Student: What is the starting design, and how does it sit on its target?

Tutor: It is a 74-residue minibinder, and the prediction finds no reliable placement for it on the target, a putative acetyltransferase from Roseovarius. Every structure and outcome here is computed, and nothing is measured.

Student: These are the sequences, then.

Target: MSLRSAKLWHLPQLLHVLWANTRLSPVQARSKFTDAALMLRCVRRGWVWLAKEGDGFLVRDSARVHALYVHPKAQGRGTGQRLMQDTQARTDQLELWVQQDNQRAIRFYEALGFTEVARTDGHGNDEKQPDICMRWQASTGTL

Starting binder: MFDDDEDDEDLDEEDKKIFRMMFKYVIFKYNGKPSEDAEILKEELFSEMKKKLNKEQYEFFMEFFLLFIESARN

Predicted complex (target, then binder):
């Protein structure tokens, strides 16, 4: 599978995937506008990578993964794993933050070789929620 | 404040215009604005996208524009 760098004309698809993942949240129309504005900025910065099938995307600034979303109808097809593995093939280190109570995501990242390297209690971030920082590093000889 | 000034170089004004047109259409469509205003805005958006995109890219955008509209409502 190959990633493609997202462009402006992918924005409707990116938002469709994003909002399919947030549909169960009490998301207001204003919050969706804010999400879309951020997505557009990320696309213009070249941070957004879209799966070839169009059913998931990953947002990465250098070594930091900001987001990974897969459309719910495509879950169970390994799209998230392939997105992260293709990203791992392009760099030697990645970091991300995940909420401590999101055990599904934590187990997913652990299976991909990430380990916890730091925690916060929520007082040091804007979301005011407990997070953990997870890091992955390429091993020598991973050819 | 500070992040707004830094981000202007990441987004050109044409991209901002397209983005505003997409969302203004959503607002007009779902908040009871006159339908002729929504149609005018939609025609402007599609005209701009036809100018920017080749046929394949435009068809991709149009296919997912409808899904975007439905997602914005729900």
């Amino acid at each position: 599978m190959s990633l493609r760098s997202a462009k402006l004309w992918h924005l409707p698809q990116l938002l469709h995937v994003l909002w399919a993942n947030t549909r169960l949240s009490p998301v207001q129309a204003r919050s969706k506008f804010t999400d879309a504005a951020l997505m557009l900025r990320c696309v213009r910065r070249g941070w957004v990578w879209l799966a070839k099938e169009g059913d998931g995307f990953l947002v990465r600034d250098s070594a930091r993964v900001h987001a990974l979303y897969v459309h719910p109808k495509a879950q169970g097809r390994g799209t998230g794993q392939r997105l992260m593995q293709d990203t791992q093939a392009r760099t030697d280190q990645l970091e991300l933050w995940v909420q401590q109570d999101n055990q599904r995501a934590i187990r997913f990242y652990e299976a991909l070789g990430f380990t916890e390297v730091a925690r916060t209690d929520g007082h040091g971030n804007d979301e005011k929620q407990p997070d953990i920082c997870m890091r992955w590093q390429a091993s020598t000889g991973t050819l | 404040m500070f992040d707004d000034d830094e981000d202007d170089e990441d987004l050109d004004e044409e991209d901002k215009k397209i983005f505003r047109m997409m969302f203004k259409y959503v607002i007009f469509k779902y908040n009871g604005k006159p339908s002729e205003d929504a149609e005018i805005l939609k025609e402007e958006l599609f005209s701009e996208m036809k100018k920017k995109l080749n046929k394949e890219q435009y068809e991709f955008f149009m296919e997912f524009f409808l899904l975007f509209i439905e997602s914005a409502r729900n």

What does Q57S do in the binder's third helix?

Tutor: The modelled interaction gets weaker. Neither the glutamine nor the shorter serine version docks convincingly, so contacts offer no explanation.

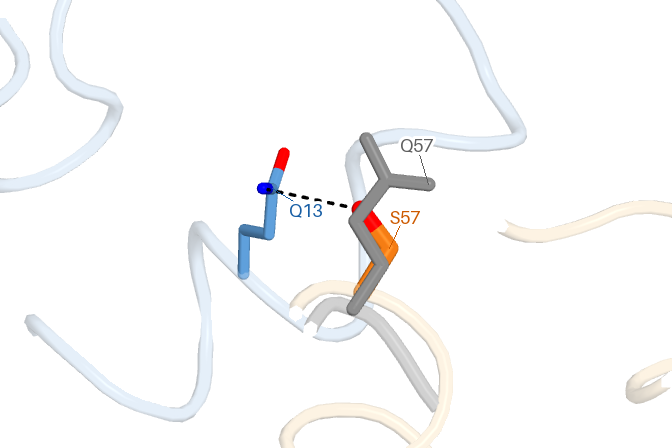
Q57S near target Q13, with the old side chain gray, the new one orange and target residues blue. These views use one predicted model apiece and draw its polar contacts as dashes; the text goes by what most predictions agree on, which may be fewer bonds.

Student: And D10M, in the binder's opening loop?

Tutor: It is expected to hurt. A negative charge gives way to a hydrophobic chain, and the binder remains unplaced.

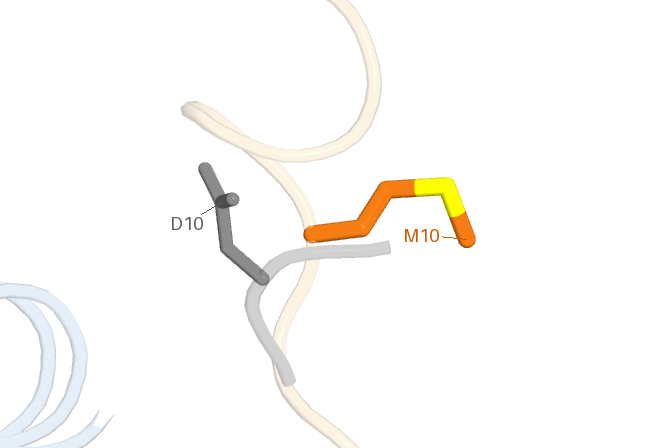
D10M, with no target residue close enough to draw.

Student: How about D12Y/Q57I?

Tutor: The calculation disfavors the pair. The loop gains an aromatic ring and the third helix a branched hydrophobe, but no dependable interface appears.

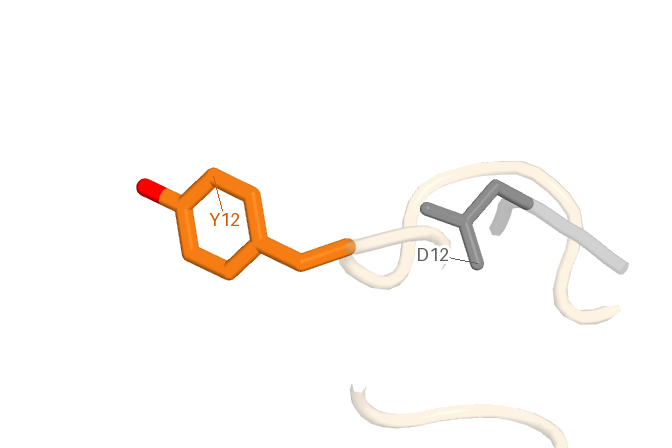
D12Y, with no target residue within drawing range.

Student: What about F64L, in the third helix?

Tutor: This mutant is predicted to bind more weakly. Leucine is still hydrophobic, and with the docking uncertain I cannot say why it fares worse.

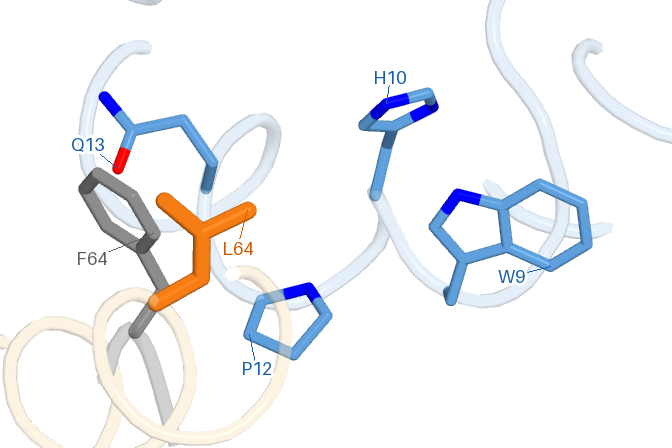
F64L beside target W9, H10, P12 and Q13.

Student: And L11Q/S71E?

Tutor: The modelled interaction weakens. A loop leucine turns polar and the third helix gains a charge, with no settled arrangement to interpret.

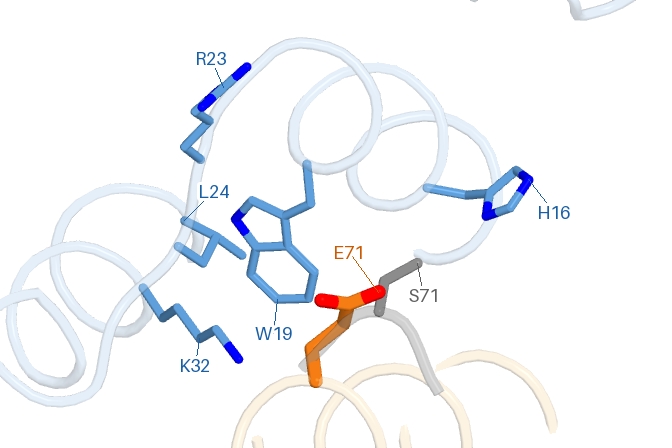
S71E among target H16, W19, R23, L24 and K32.

Student: What happens with D15E/F61W?

Tutor: It is disfavored by the calculation. These substitutions, in the first and third helices, enlarge the side chains while keeping their character, and placement stays unresolved.

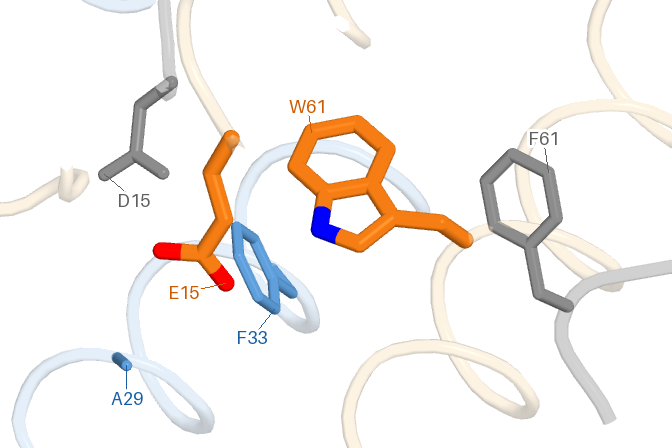
D15E/F61W, shown with target A29 and F33.

Student: And Q57F/F68Y?

Tutor: Together they are expected to hurt. Adding a ring and a hydroxyl to the third helix yields no trustworthy contacts. The starting design is still the parent sequence, the one each mutant is built from and compared with.

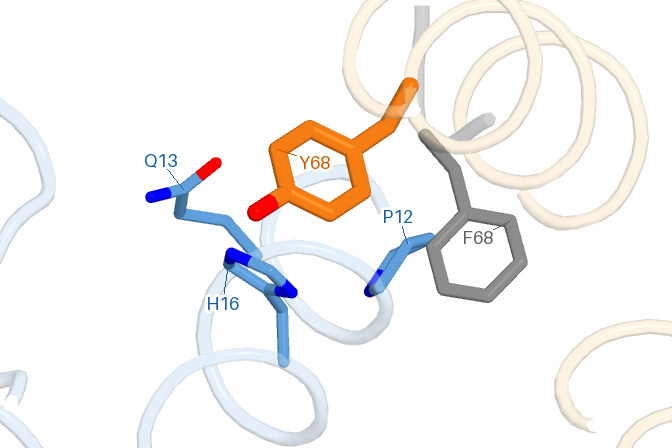
F68Y near target P12, Q13 and H16.

Student: What does E9N/F19L do?

Tutor: It is predicted to bind far more tightly, and becomes the parent sequence. The binder now has a defined position, with L19 in its first helix resting against target F33, A36, A37 and L40. Binder N9, in the loop, makes no lasting contact. Leucine may fit this hydrophobic helical surface better than a broad, rigid ring, though losing the charge at position 9 could also contribute.

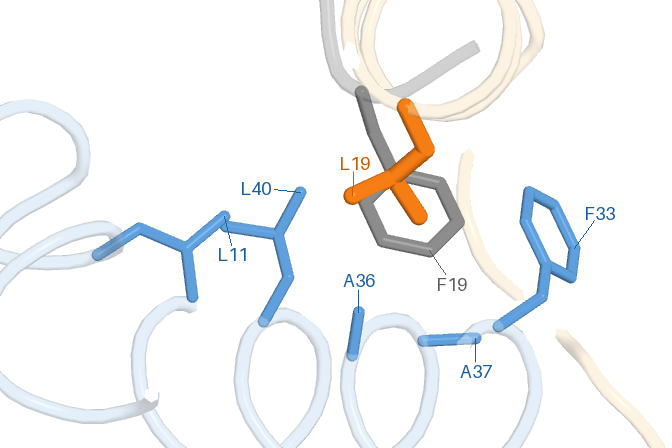
F19L with target L11, F33, A36, A37 and L40.

Student: How does F60D/F61Q fare?

Tutor: The modelled interaction gets much weaker. In the parent sequence's third helix, F60 lies against target W9, H10 and Q13, and F61 against target W9 and P12. Binder D60 holds no steady contact, while Q61 hydrogen-bonds to target Q13. Other contacts shift, with binder L11 leaving target L40 and binder F64 reaching target H16. Probably a hydrogen bond cannot make up for stripping both rings from the target's exposed tryptophan.

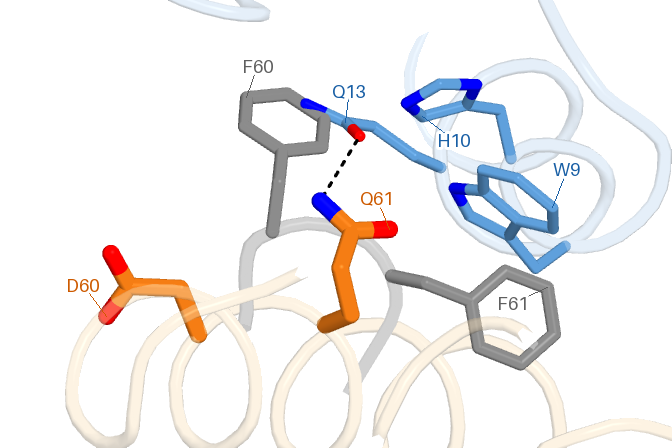
F60D/F61Q near target W9, H10 and Q13.

Student: And F2W/L19N?

Tutor: This pair is predicted to bind far more weakly, and the defined docking is lost. Binder F2 only grazes target H66 and A67 in the parent sequence, so L19N is the likelier cause. Asparagine is close to leucine in size, but its polar amide is poorly suited to the patch around target F33 and L40.

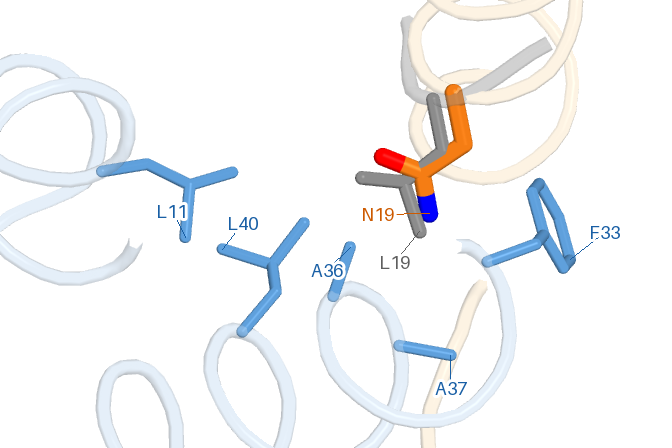
L19N overlaid on the parent's pose, with target L11, F33, A36, A37 and L40.

Student: What about F60Y?

Tutor: The calculation favors it, so it is carried forward. Tyrosine keeps the ring's contacts with target W9, H10 and Q13 and adds a hydrogen bond to Q13, although binder D10 slips off target R41. Unlike aspartate, it offers polarity without giving up aromatic packing, which plausibly suits this partly polar site.

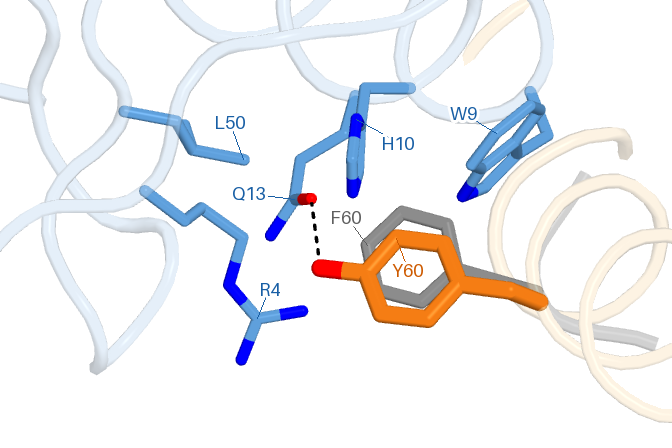
F60Y among target R4, W9, H10, Q13 and L50.

Student: And D7N/F65H?

Tutor: It is expected to hurt. Binder D7, in the loop, forms a salt bridge with target R45, whereas neutral N7 only brushes target R41. Binder position 65 hardly reaches target P12 with either side chain. Binder D10 gains a salt bridge to target R41, but binder F23 loses target W19. The missing charge may matter, though the pair does not isolate it.

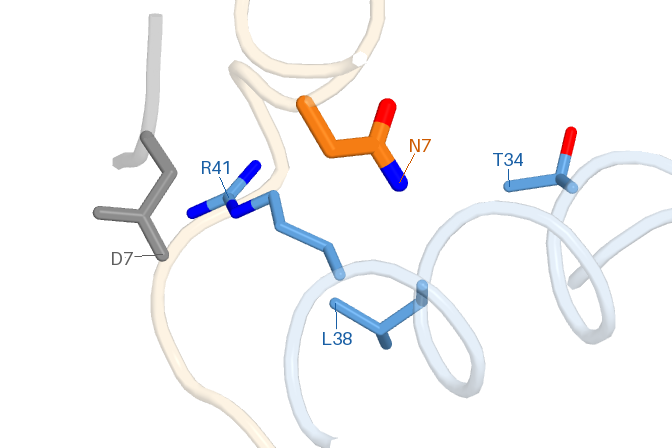
D7N near target T34, L38 and R41.

Student: What does D4A/F23V do?

Tutor: Predicted binding gets weaker. Binder position 4 has no persistent contact either way. Binder F23, in the first helix, spans target W19, K32, F33 and A36, while valine reaches only F33. Binder D10 regains target R41, but S71 loses a backbone hydrogen bond with target K32. Valine seems too short to fill this space.

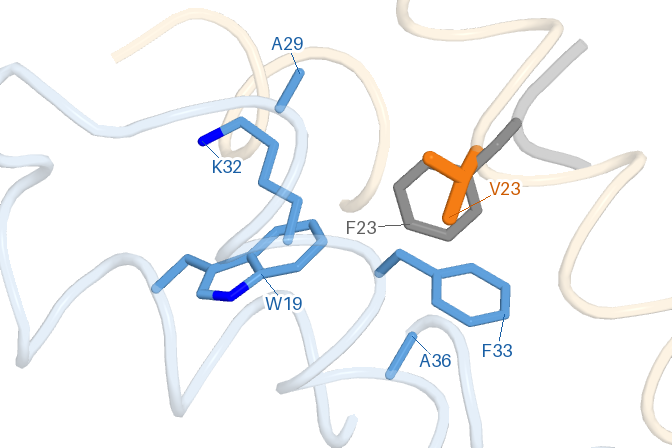
F23V with target W19, A29, K32, F33 and A36.

Student: And M1N/D15P?

Tutor: The calculation strongly disfavors it, and the binder no longer docks reliably. Binder M1 is only in glancing contact, but D15 leans on target L40 and forms a salt bridge with target R44. Proline removes that charge and may distort the first helix. Charge alone may not be enough, since the earlier mutant containing D15E also lost ground, albeit without a defined interface.

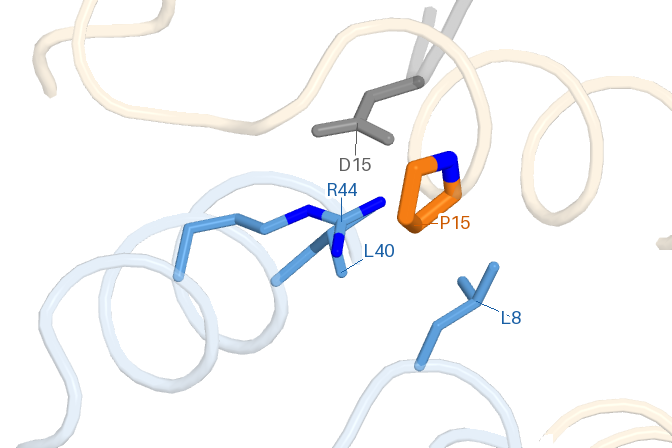
D15P overlaid on the parent's pose, with target L8, L40 and R44.

Student: How about N74Q, at the binder's C-terminus?

Tutor: The modelled interaction is essentially unchanged, so the parent sequence keeps N74. Either amide just skims target R23 and K32, so the extra length apparently has little to act on.

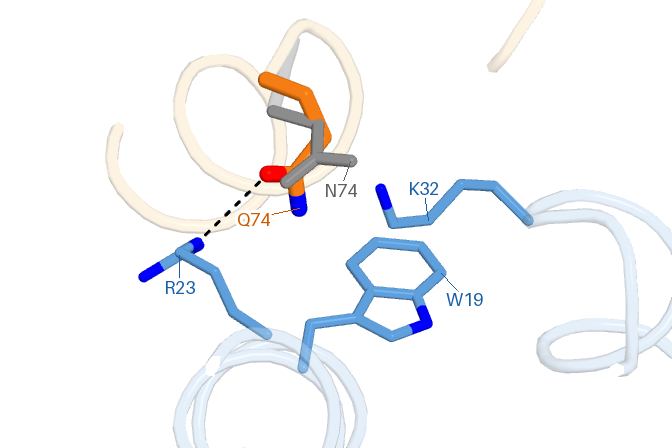
N74Q near target W19, R23 and K32.

Student: And M62V/F64A?

Tutor: This mutant is predicted to bind more tightly, and both third-helix substitutions are kept. Binder position 62 has no stable target contact before or after. Binder A64 touches target P12 and Q13, just as F64 does, while the hydrogen bond from binder Y60 to target Q13 disappears. A smaller side chain might let the helix settle better, but the contacts do not explain the gain. F64L was disfavored in the undocked starting design, so smaller is no general rule.

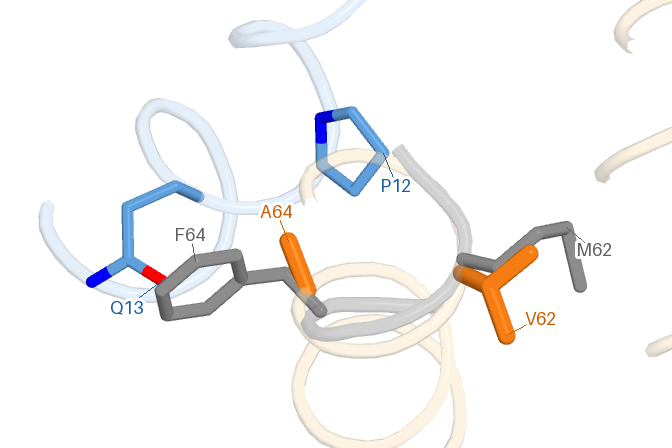
M62V/F64A, shown with target P12 and Q13.

Student: Which design comes out best overall?

Tutor: That one, carrying E9N/F19L/F60Y/M62V/F64A. It is predicted to bind far more tightly than the start, with a confidently modelled interface.

Final binder: MFDDDEDDNDLDEEDKKILRMMFKYVIFKYNGKPSEDAEILKEELFSEMKKKLNKEQYEYFVEAFLLFIESARN

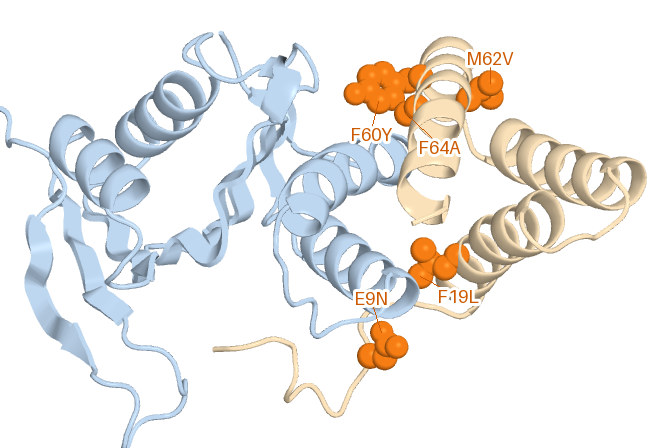
The final complex, with the target pale blue, the binder pale orange and side chains that differ from the start as orange spheres.

Student: So what does this target want from a binder?

Tutor: The predictions favor hydrophobic coverage of its helices, with acidic residues alongside. On the binder's first helix, that means a leucine-sized hydrophobe at 19 against target F33, A36, A37 and L40, and a large ring at 23 reaching target W19. Binder L11 extends that patch from the loop.

On the third helix, they favor aromatics at 60 and 61 around target W9, with tyrosine preferred at 60, though its hydrogen bond does not persist. Alanine suffices at 64, at least alongside V62. Binder F68 covers target P12, L15 and W19, and binder S71 hydrogen-bonds to target H16.

Acidic side chains suit the target's arginines: in the final model, binder D15 pairs with target R44 and binder D10 with target R45.

The predictions argue against polar residues at binder position 19, losing the rings at 60 and 61, shrinking 23, proline at 15 and neutralizing D7. Each of those warnings comes from a paired substitution, so its individual share remains an inference.